The target is a flavin reductase from Micromonosporaceae, possibly a single domain of it: MPRYRPHVAARPSWRCRVCGAAWPCSPARLSLLGEYREDRIGLLVYLAALLDEAAGDLPGQDLLTERFLTWASAR

The starting design is an 88-residue minibinder: SAAMRKVLRDMRDYLRRVSDPAEIEREIEKKTRYYRRRVEAHERAGRTNREARDDAEAYKINAYFLVIAREGGPGAALRVIEAMLLVV

Computed backbone of the complex, before any changes:
Amino acid sequence: MPRYRPHVAARPSWRCRVCGAAWPCSPARLSLLGEYREDRIGLLVYLAALLDEAAGDLPGQDLLTERFLTWASAR
Amino acid sequence: SAAMRKVLRDMRDYLRRVSDPAEIEREIEKKTRYYRRRVEAHERAGRTNREARDDAEAYKINAYFLVIAREGGPGAALRVIEAMLLVV
């Protein structure tokens, strides 16, 4: 079925390759929460590692911590 | 969690004191082995209490950061730890 399309980031822009929104876009967030539903620590570490990479690609961009991590933290 | 935050704070504090960045990976590896042994002891004893769960979480966190240190270089682990501490 052709409804599968992964919402992954393009580099160095970190915009979603499918919808064009700032990654992680809403569909990507839902997919990640589902994939890591039994591994919150793994999700946070993965996103934090991506944040570190994004900071290198997007120098001077504010709020990367909120963009990458806050929505996934223990809430 | 409180346990995750404590592990991350302890790692940050120790890693900030490491004078030779090449030693960061080795120190994380030592901690990973320490917590692995504790997890194995809990499994042998059939323990599922808070201590067993906290040790399993500490093992997982250290194991994840060992990979980050190996793949991202000596500064990567500390940068990622500090970023996580802003939100946990």

The site is mostly helical. Target residues I41, G42, L44, V45, A48, A49 and L51 form a largely nonpolar surface between two acids, D39 in a loop and D52 in a helix, while T65, L69, T70 and S73 extend the site. Binder helix 3 covers the D39 end, and helix 4 reaches from target D52 to S73. All structures and effects described here come from computation, not from experiment.

Each round makes replacements in the baseline, the best binder so far.

## Round 1: I61Y

Binder I61, on helix 3, rests against target I41. With tyrosine there, predicted affinity increases, and this variant becomes the baseline. Y61 keeps the contact and also reaches target V45, so the larger ring probably covers more nonpolar surface.

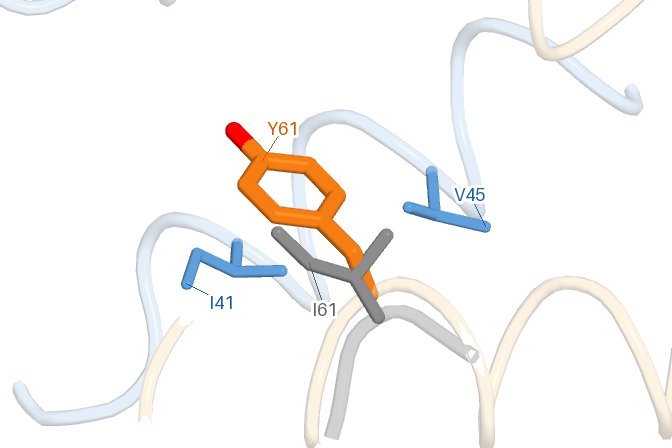
I61Y beside target I41 and V45, with the old side chain gray, the new one orange and target residues blue. Each close-up shows one of several predicted models, with close polar atoms joined by dashes; the description keeps to bonds found in a majority of the models.

## Round 2: Y61F, A83R, M84L

Binder Y61 contacts target I41 and V45. On helix 4, A83 grazes target A48, L51 and L69, and M84 lies against target L44 and V45. The combination is predicted to be neutral, so the baseline stays. F61 keeps the same partners, R83 meets target L51 and forms a salt bridge with D52, and L84 trades target V45 for A48. Gains and losses may cancel.

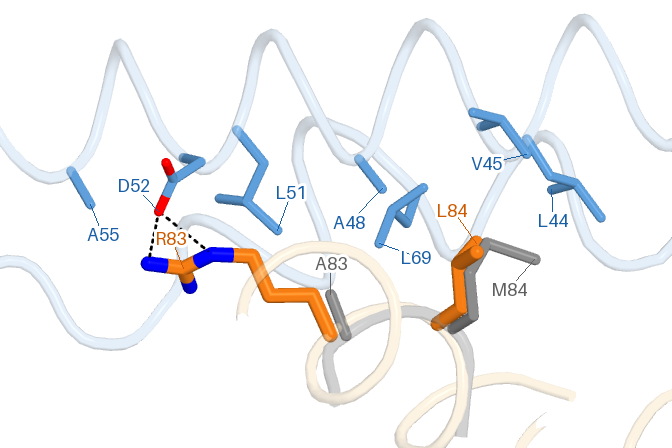
A83R and M84L near target L44, V45, A48, L51 and D52.

## Round 3: K60S, Y61F, G72R

On helix 3, K60 forms a salt bridge with target D39 and touches I41, Y61 covers target I41 and V45, and G72 has no stable partner. This variant underperforms in silico. S60 loses the salt bridge, F61 keeps its contacts, and R72 reaches target A49 and pairs with E53. The new charge pair apparently cannot offset the costs of the set.

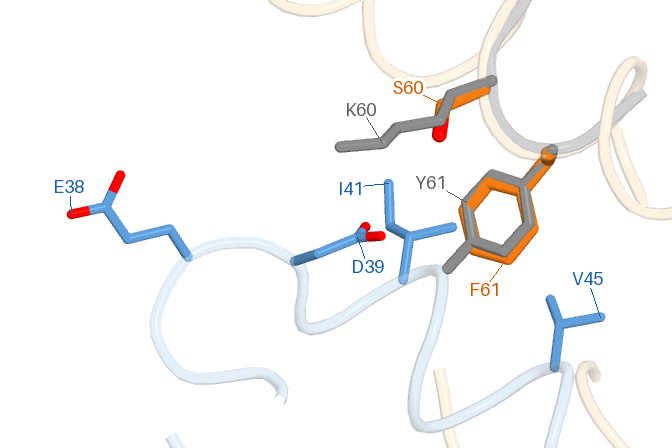
Y61F and K60S with target E38, D39, I41 and V45.

## Round 4: F65L

Binder F65, on helix 3, only brushes target V45. Leucine is predicted to weaken binding greatly. L65 makes no lasting contact, binder E57 and K60 lose target I41, and Y61 leaves target V45 while gaining a hydrogen bond to D39. The phenylalanine may help position its neighbors in this baseline.

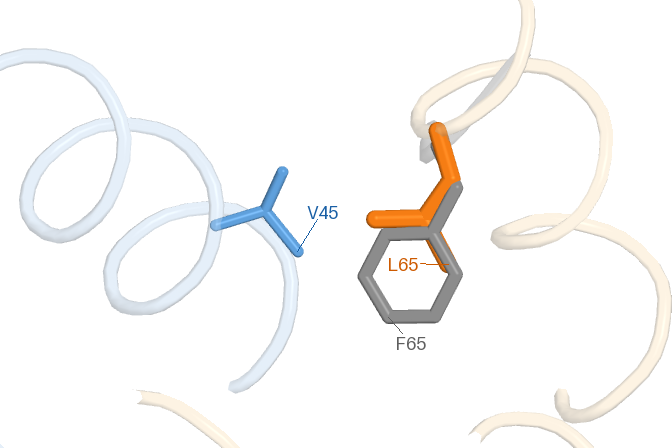
F65L next to target V45.

## Round 5: Y61F

This replacement removes the hydroxyl from binder Y61, which sits against target I41 and V45. Predicted affinity decreases. F61 touches the same residues, so the contacts do not explain the loss. The result does suggest that the other replacements in round 2 together compensate for it.

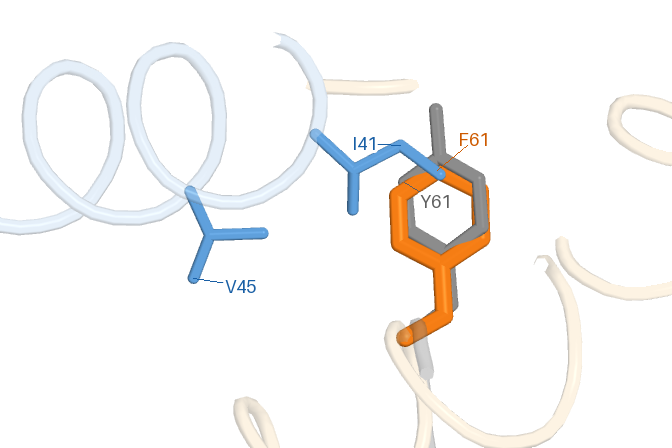
Y61F against target I41 and V45.

## Round 6: K60S

Binder K60 pairs with target D39 and leans on I41. On its own, serine is predicted to be strongly deleterious. S60 holds neither contact, probably because it is uncharged and, in this baseline, too short to reach.

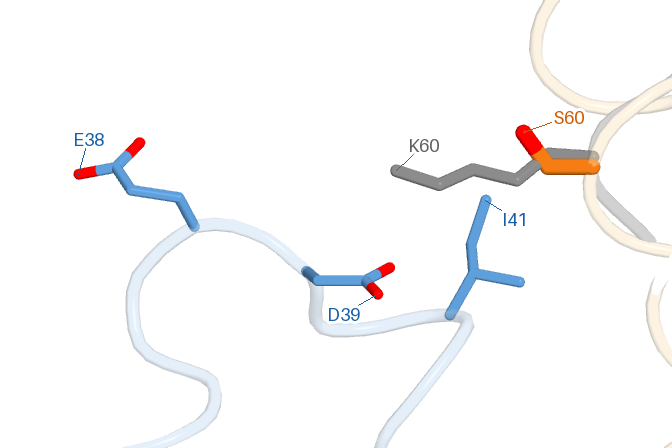
K60S near target E38, D39 and I41.

## Round 7: F65P, A76T, L86Y

Binder F65 skims target V45, while on helix 4, A76 skims target D52 and L86 rests on target T65. Together the replacements are expected to hurt badly. No reliable binding arrangement emerges. Proline could disrupt helix 3, but its effect cannot be separated from the others.

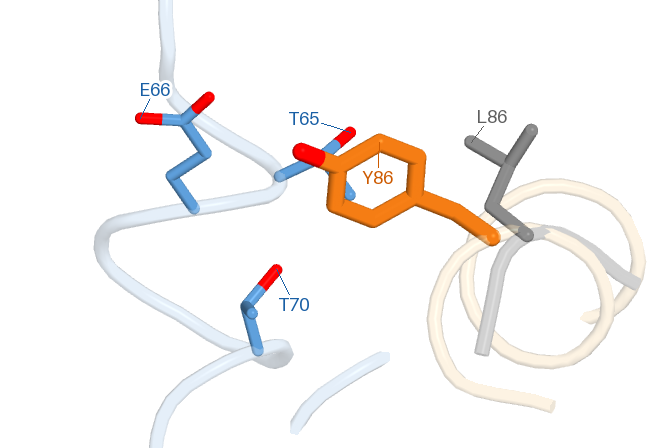
L86Y laid onto the baseline pose, with target T65, E66 and T70.

## Round 8: Y61Q

The ring of binder Y61 spans target I41 and V45. With glutamine, predicted affinity decreases sharply. Q61 retains I41 but loses V45, suggesting that a flexible polar side chain covers this hydrophobic patch poorly.

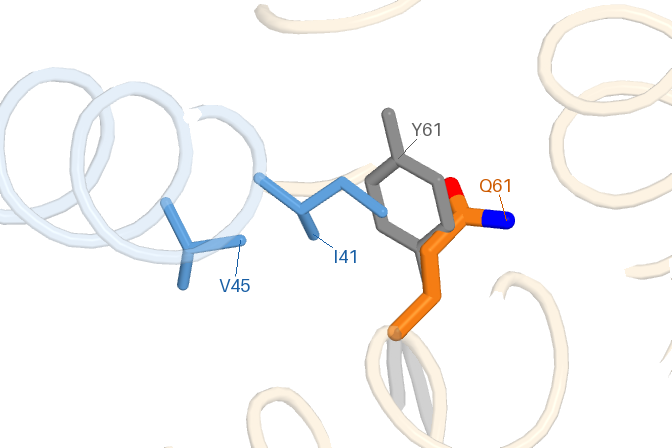
Y61Q beside target I41 and V45.

## Round 9: V87Q

Near the end of helix 4, binder V87 contacts target L69. Glutamine is predicted to weaken binding severely. The binder can no longer be placed with confidence. A plausible cause is the cost of burying an amide against leucine without a hydrogen-bond partner.

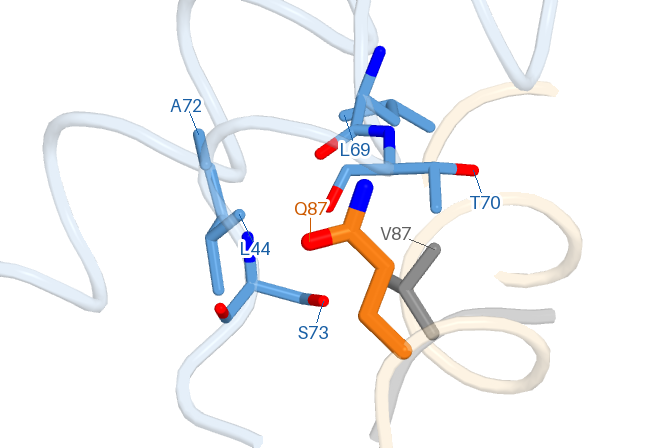
V87Q laid onto the baseline pose, near target L44, L69, T70 and S73.

## Round 10: V80E

Binder V80, on helix 4, sits over target A48 and A49. The glutamate variant underperforms by a wide margin in silico. The binder adopts a different pose, in which E80 has no consistent partner. The alanines offer nothing to stabilize a buried charge, which may drive the shift.

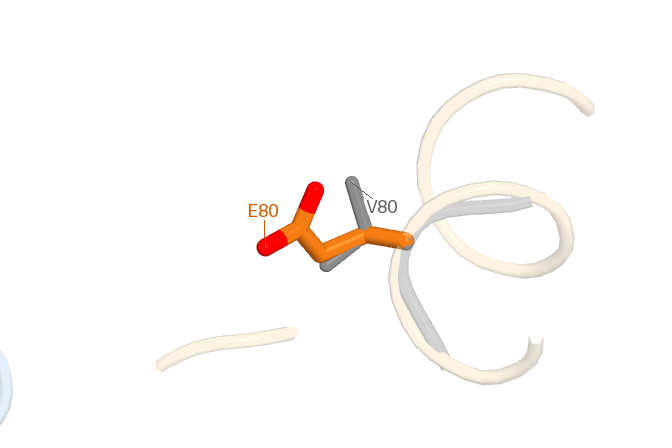
V80E, with the old binder laid onto the new pose.

## Round 11: K60S, Y61F, F65I

Binder K60 engages target D39 and I41, Y61 covers target I41 and V45, and F65 grazes V45. The combination is predicted to strengthen binding, and all three replacements enter the baseline.

S60 now hydrogen-bonds to target D39 and touches I41. F61 only brushes its former partners, and I65 has no persistent contact. Target I41 also gains binder M4, on helix 1, and loses binder Y64. Since K60S and Y61F are each predicted to be deleterious alone, I65 may let the helix settle in a way that suits them, although F65I is never tested by itself.

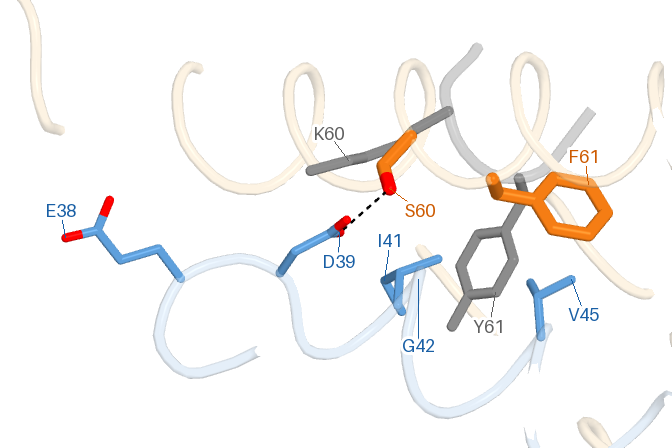
K60S and Y61F with target D39, I41, G42 and V45.

## Round 12: F61E, Y64K, V87E

Binder F61 lightly touches target I41 and V45. Y64, also on helix 3, hydrogen-bonds to target D39 and covers G42 and V45, while binder V87 meets target L69 and S73. These replacements are predicted to be highly deleterious. The model gives no dependable pose, perhaps because the new charges face largely nonpolar surface, but no single replacement can be blamed.

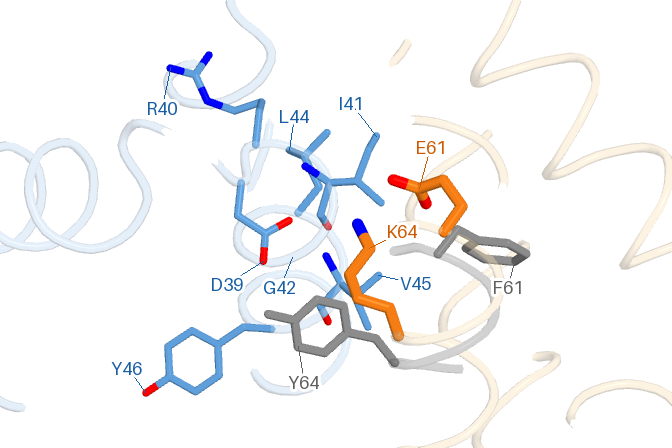
Y64K and F61E laid onto the baseline pose, near target D39, I41, G42 and V45.

## Round 13: I65L

Binder I65 has no regular contact with the target. Leucine leaves predicted affinity about the same, and I65 stays. L65 grazes target V45, binder I68 gains target A49, and binder Y64 loses its packing against target D39. The contrast with round 4 suggests that the effect of leucine here depends on its neighbors.

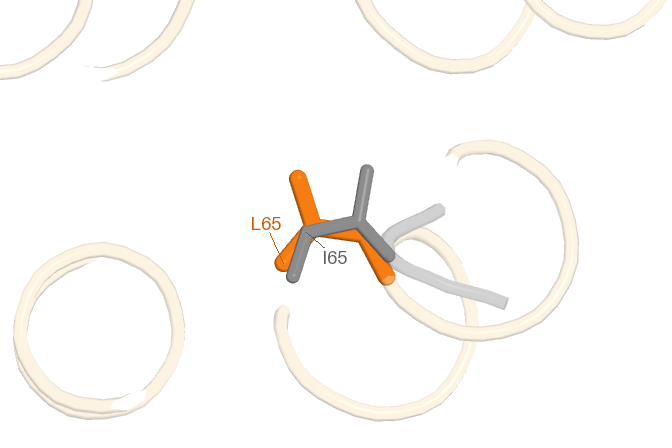
I65L on the binder.

## Round 14: V80L

In this baseline, binder V80 nestles among target V45, A48 and A49. Leucine is expected to hurt substantially, and the binder's placement becomes uncertain. Because leucine is also hydrophobic, the likely problem is shape: a longer side chain may not fit where the helices approach closely.

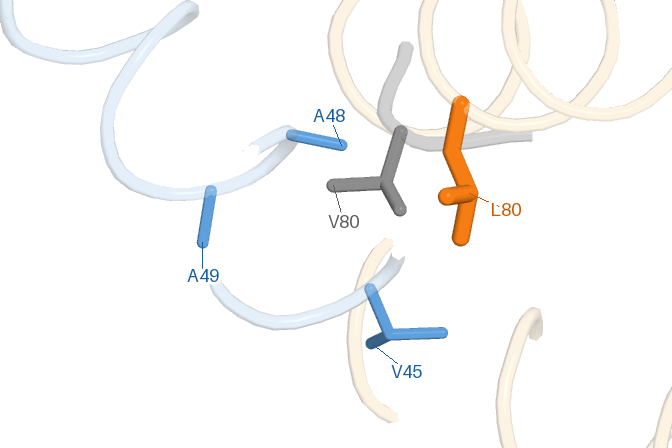
V80L with target V45, A48 and A49.

## Round 15: A83R

Binder A83 makes only glancing contact with target A48, L51 and L69. Arginine is predicted to be neutral and is not kept. R83 lies against target L51 and forms a salt bridge with D52. The cost of desolvating and ordering a long side chain may cancel that gain, especially as binder R79 already pairs with D52.

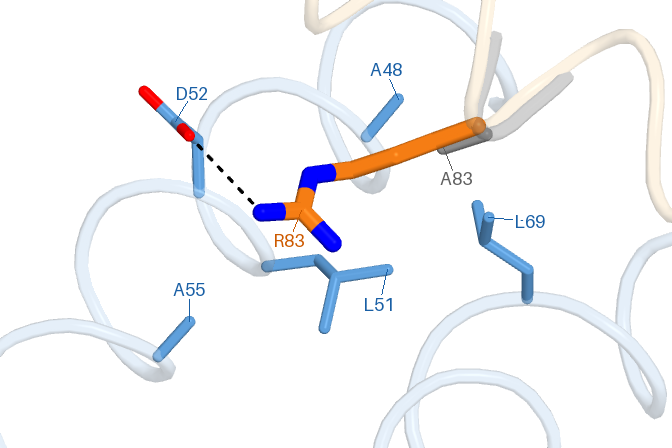
A83R near target A48, L51, D52 and L69.

## Round 16: Y64N

Binder Y64 hydrogen-bonds to target D39 and lies against D39, G42 and V45. The asparagine variant outperforms in silico and becomes the baseline. N64 keeps only the V45 contact, so lost and retained contacts do not account for the gain. One possibility is that removing the bulky ring lets helix 3 sit more comfortably.

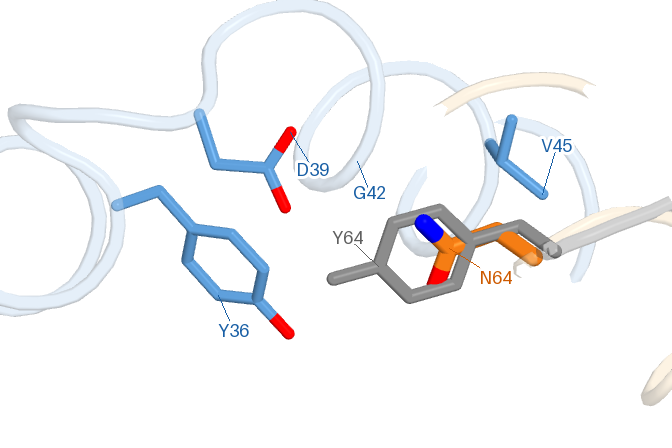
Y64N among target Y36, D39, G42 and V45.

## Round 17: R79L

Binder R79, on helix 4, lies against target D52 and forms a salt bridge with it. Predicted affinity decreases steeply with leucine, and no trustworthy pose is found. Leucine cannot pair with a carboxylate, so the salt bridge probably anchors this end of the interface.

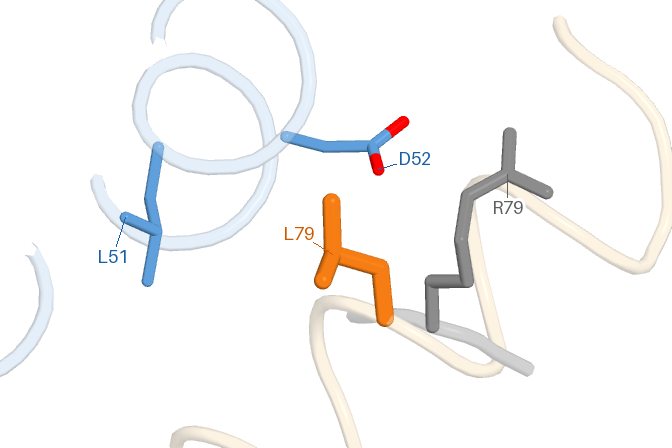
R79L laid onto the baseline pose, beside target L51 and D52.

## Round 18: V80A, A83S, M84Q

Binder V80 covers target V45, A48 and A49, A83 skims target A48, L51 and L69, and M84 presses on target L44 and V45. The set is predicted to weaken binding greatly, leaving the binder without a well-defined placement. Shrinking one side chain and making the others more polar probably erodes the hydrophobic face of helix 4, though the individual effects are unresolved.

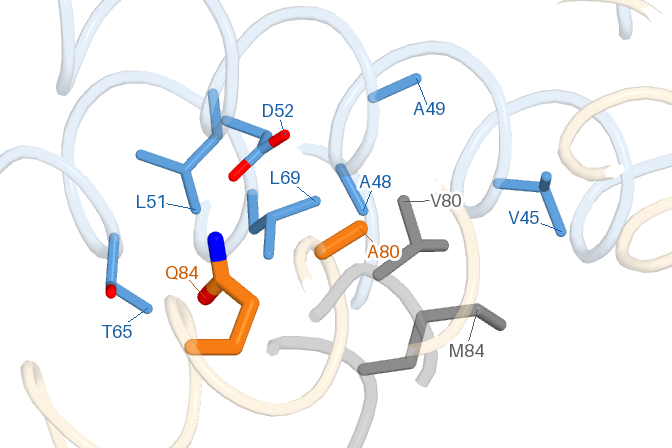
M84Q and V80A laid onto the baseline pose, near target V45, A48, A49 and L69.

## Round 19: I68V

Binder I68, on helix 3, lightly contacts target V45 and A49. Valine is predicted to be neutral, so the baseline is unchanged. V68 grazes the same residues, suggesting that the extra carbon of isoleucine matters little at this edge.

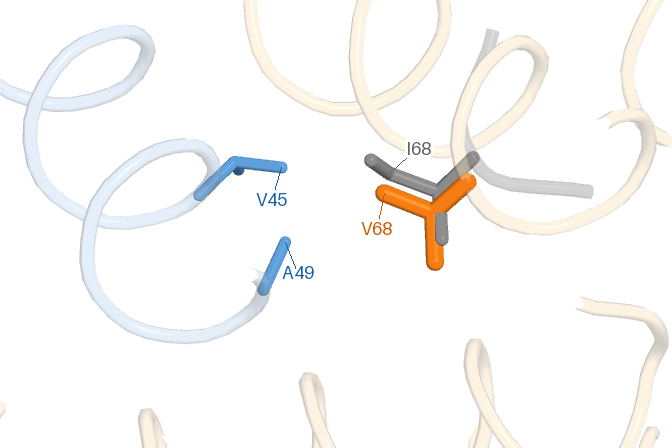
I68V beside target V45 and A49.

## The final design and what the target favors

The best design is the round 16 variant: SAAMRKVLRDMRDYLRRVSDPAEIEREIEKKTRYYRRRVEAHERAGRTNREARDDAEAYSFNANILVIAREGGPGAALRVIEAMLLVV

It differs from the start by K60S, I61F, Y64N and F65I, and its predicted affinity is far higher. In its confidently modelled interface, binder S60 hydrogen-bonds to both target D39 and the backbone of target G42.

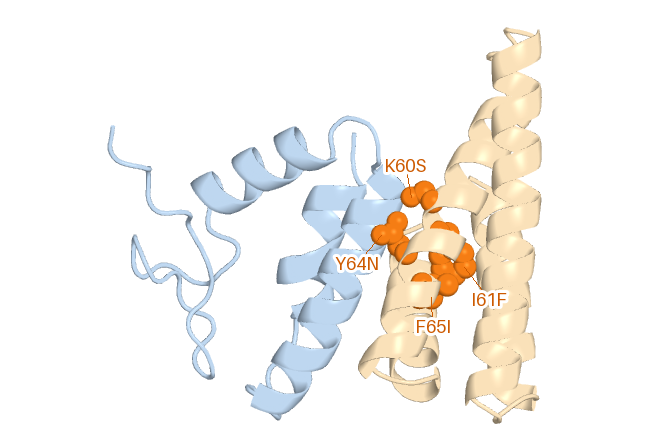
The final complex, with the target pale blue, the binder pale orange and side chains that differ from the start as orange spheres.

On binder helix 4, the predictions favor a closely fitted hydrophobic face beside a charge pair. That means arginine at 79 for target D52, compact valine at 80 over target V45, A48 and A49, and valine at 87 against target L69 and S73. Binder M84 and L86 add nonpolar packing, though neither is tested alone.

On helix 3, the predictions favor a combination: small polar S60 and N64 alongside hydrophobic F61 and I65, with binder M4 and E57 helping to cover target I41. These positions are best judged together, since a replacement that is expected to hurt alone can belong to a beneficial set.

The predictions argue against charge or extra length at binder position 80, glutamine at 61 or 87, and leucine in place of R79. They also give no reason to add a salt bridge from position 83 for its own sake.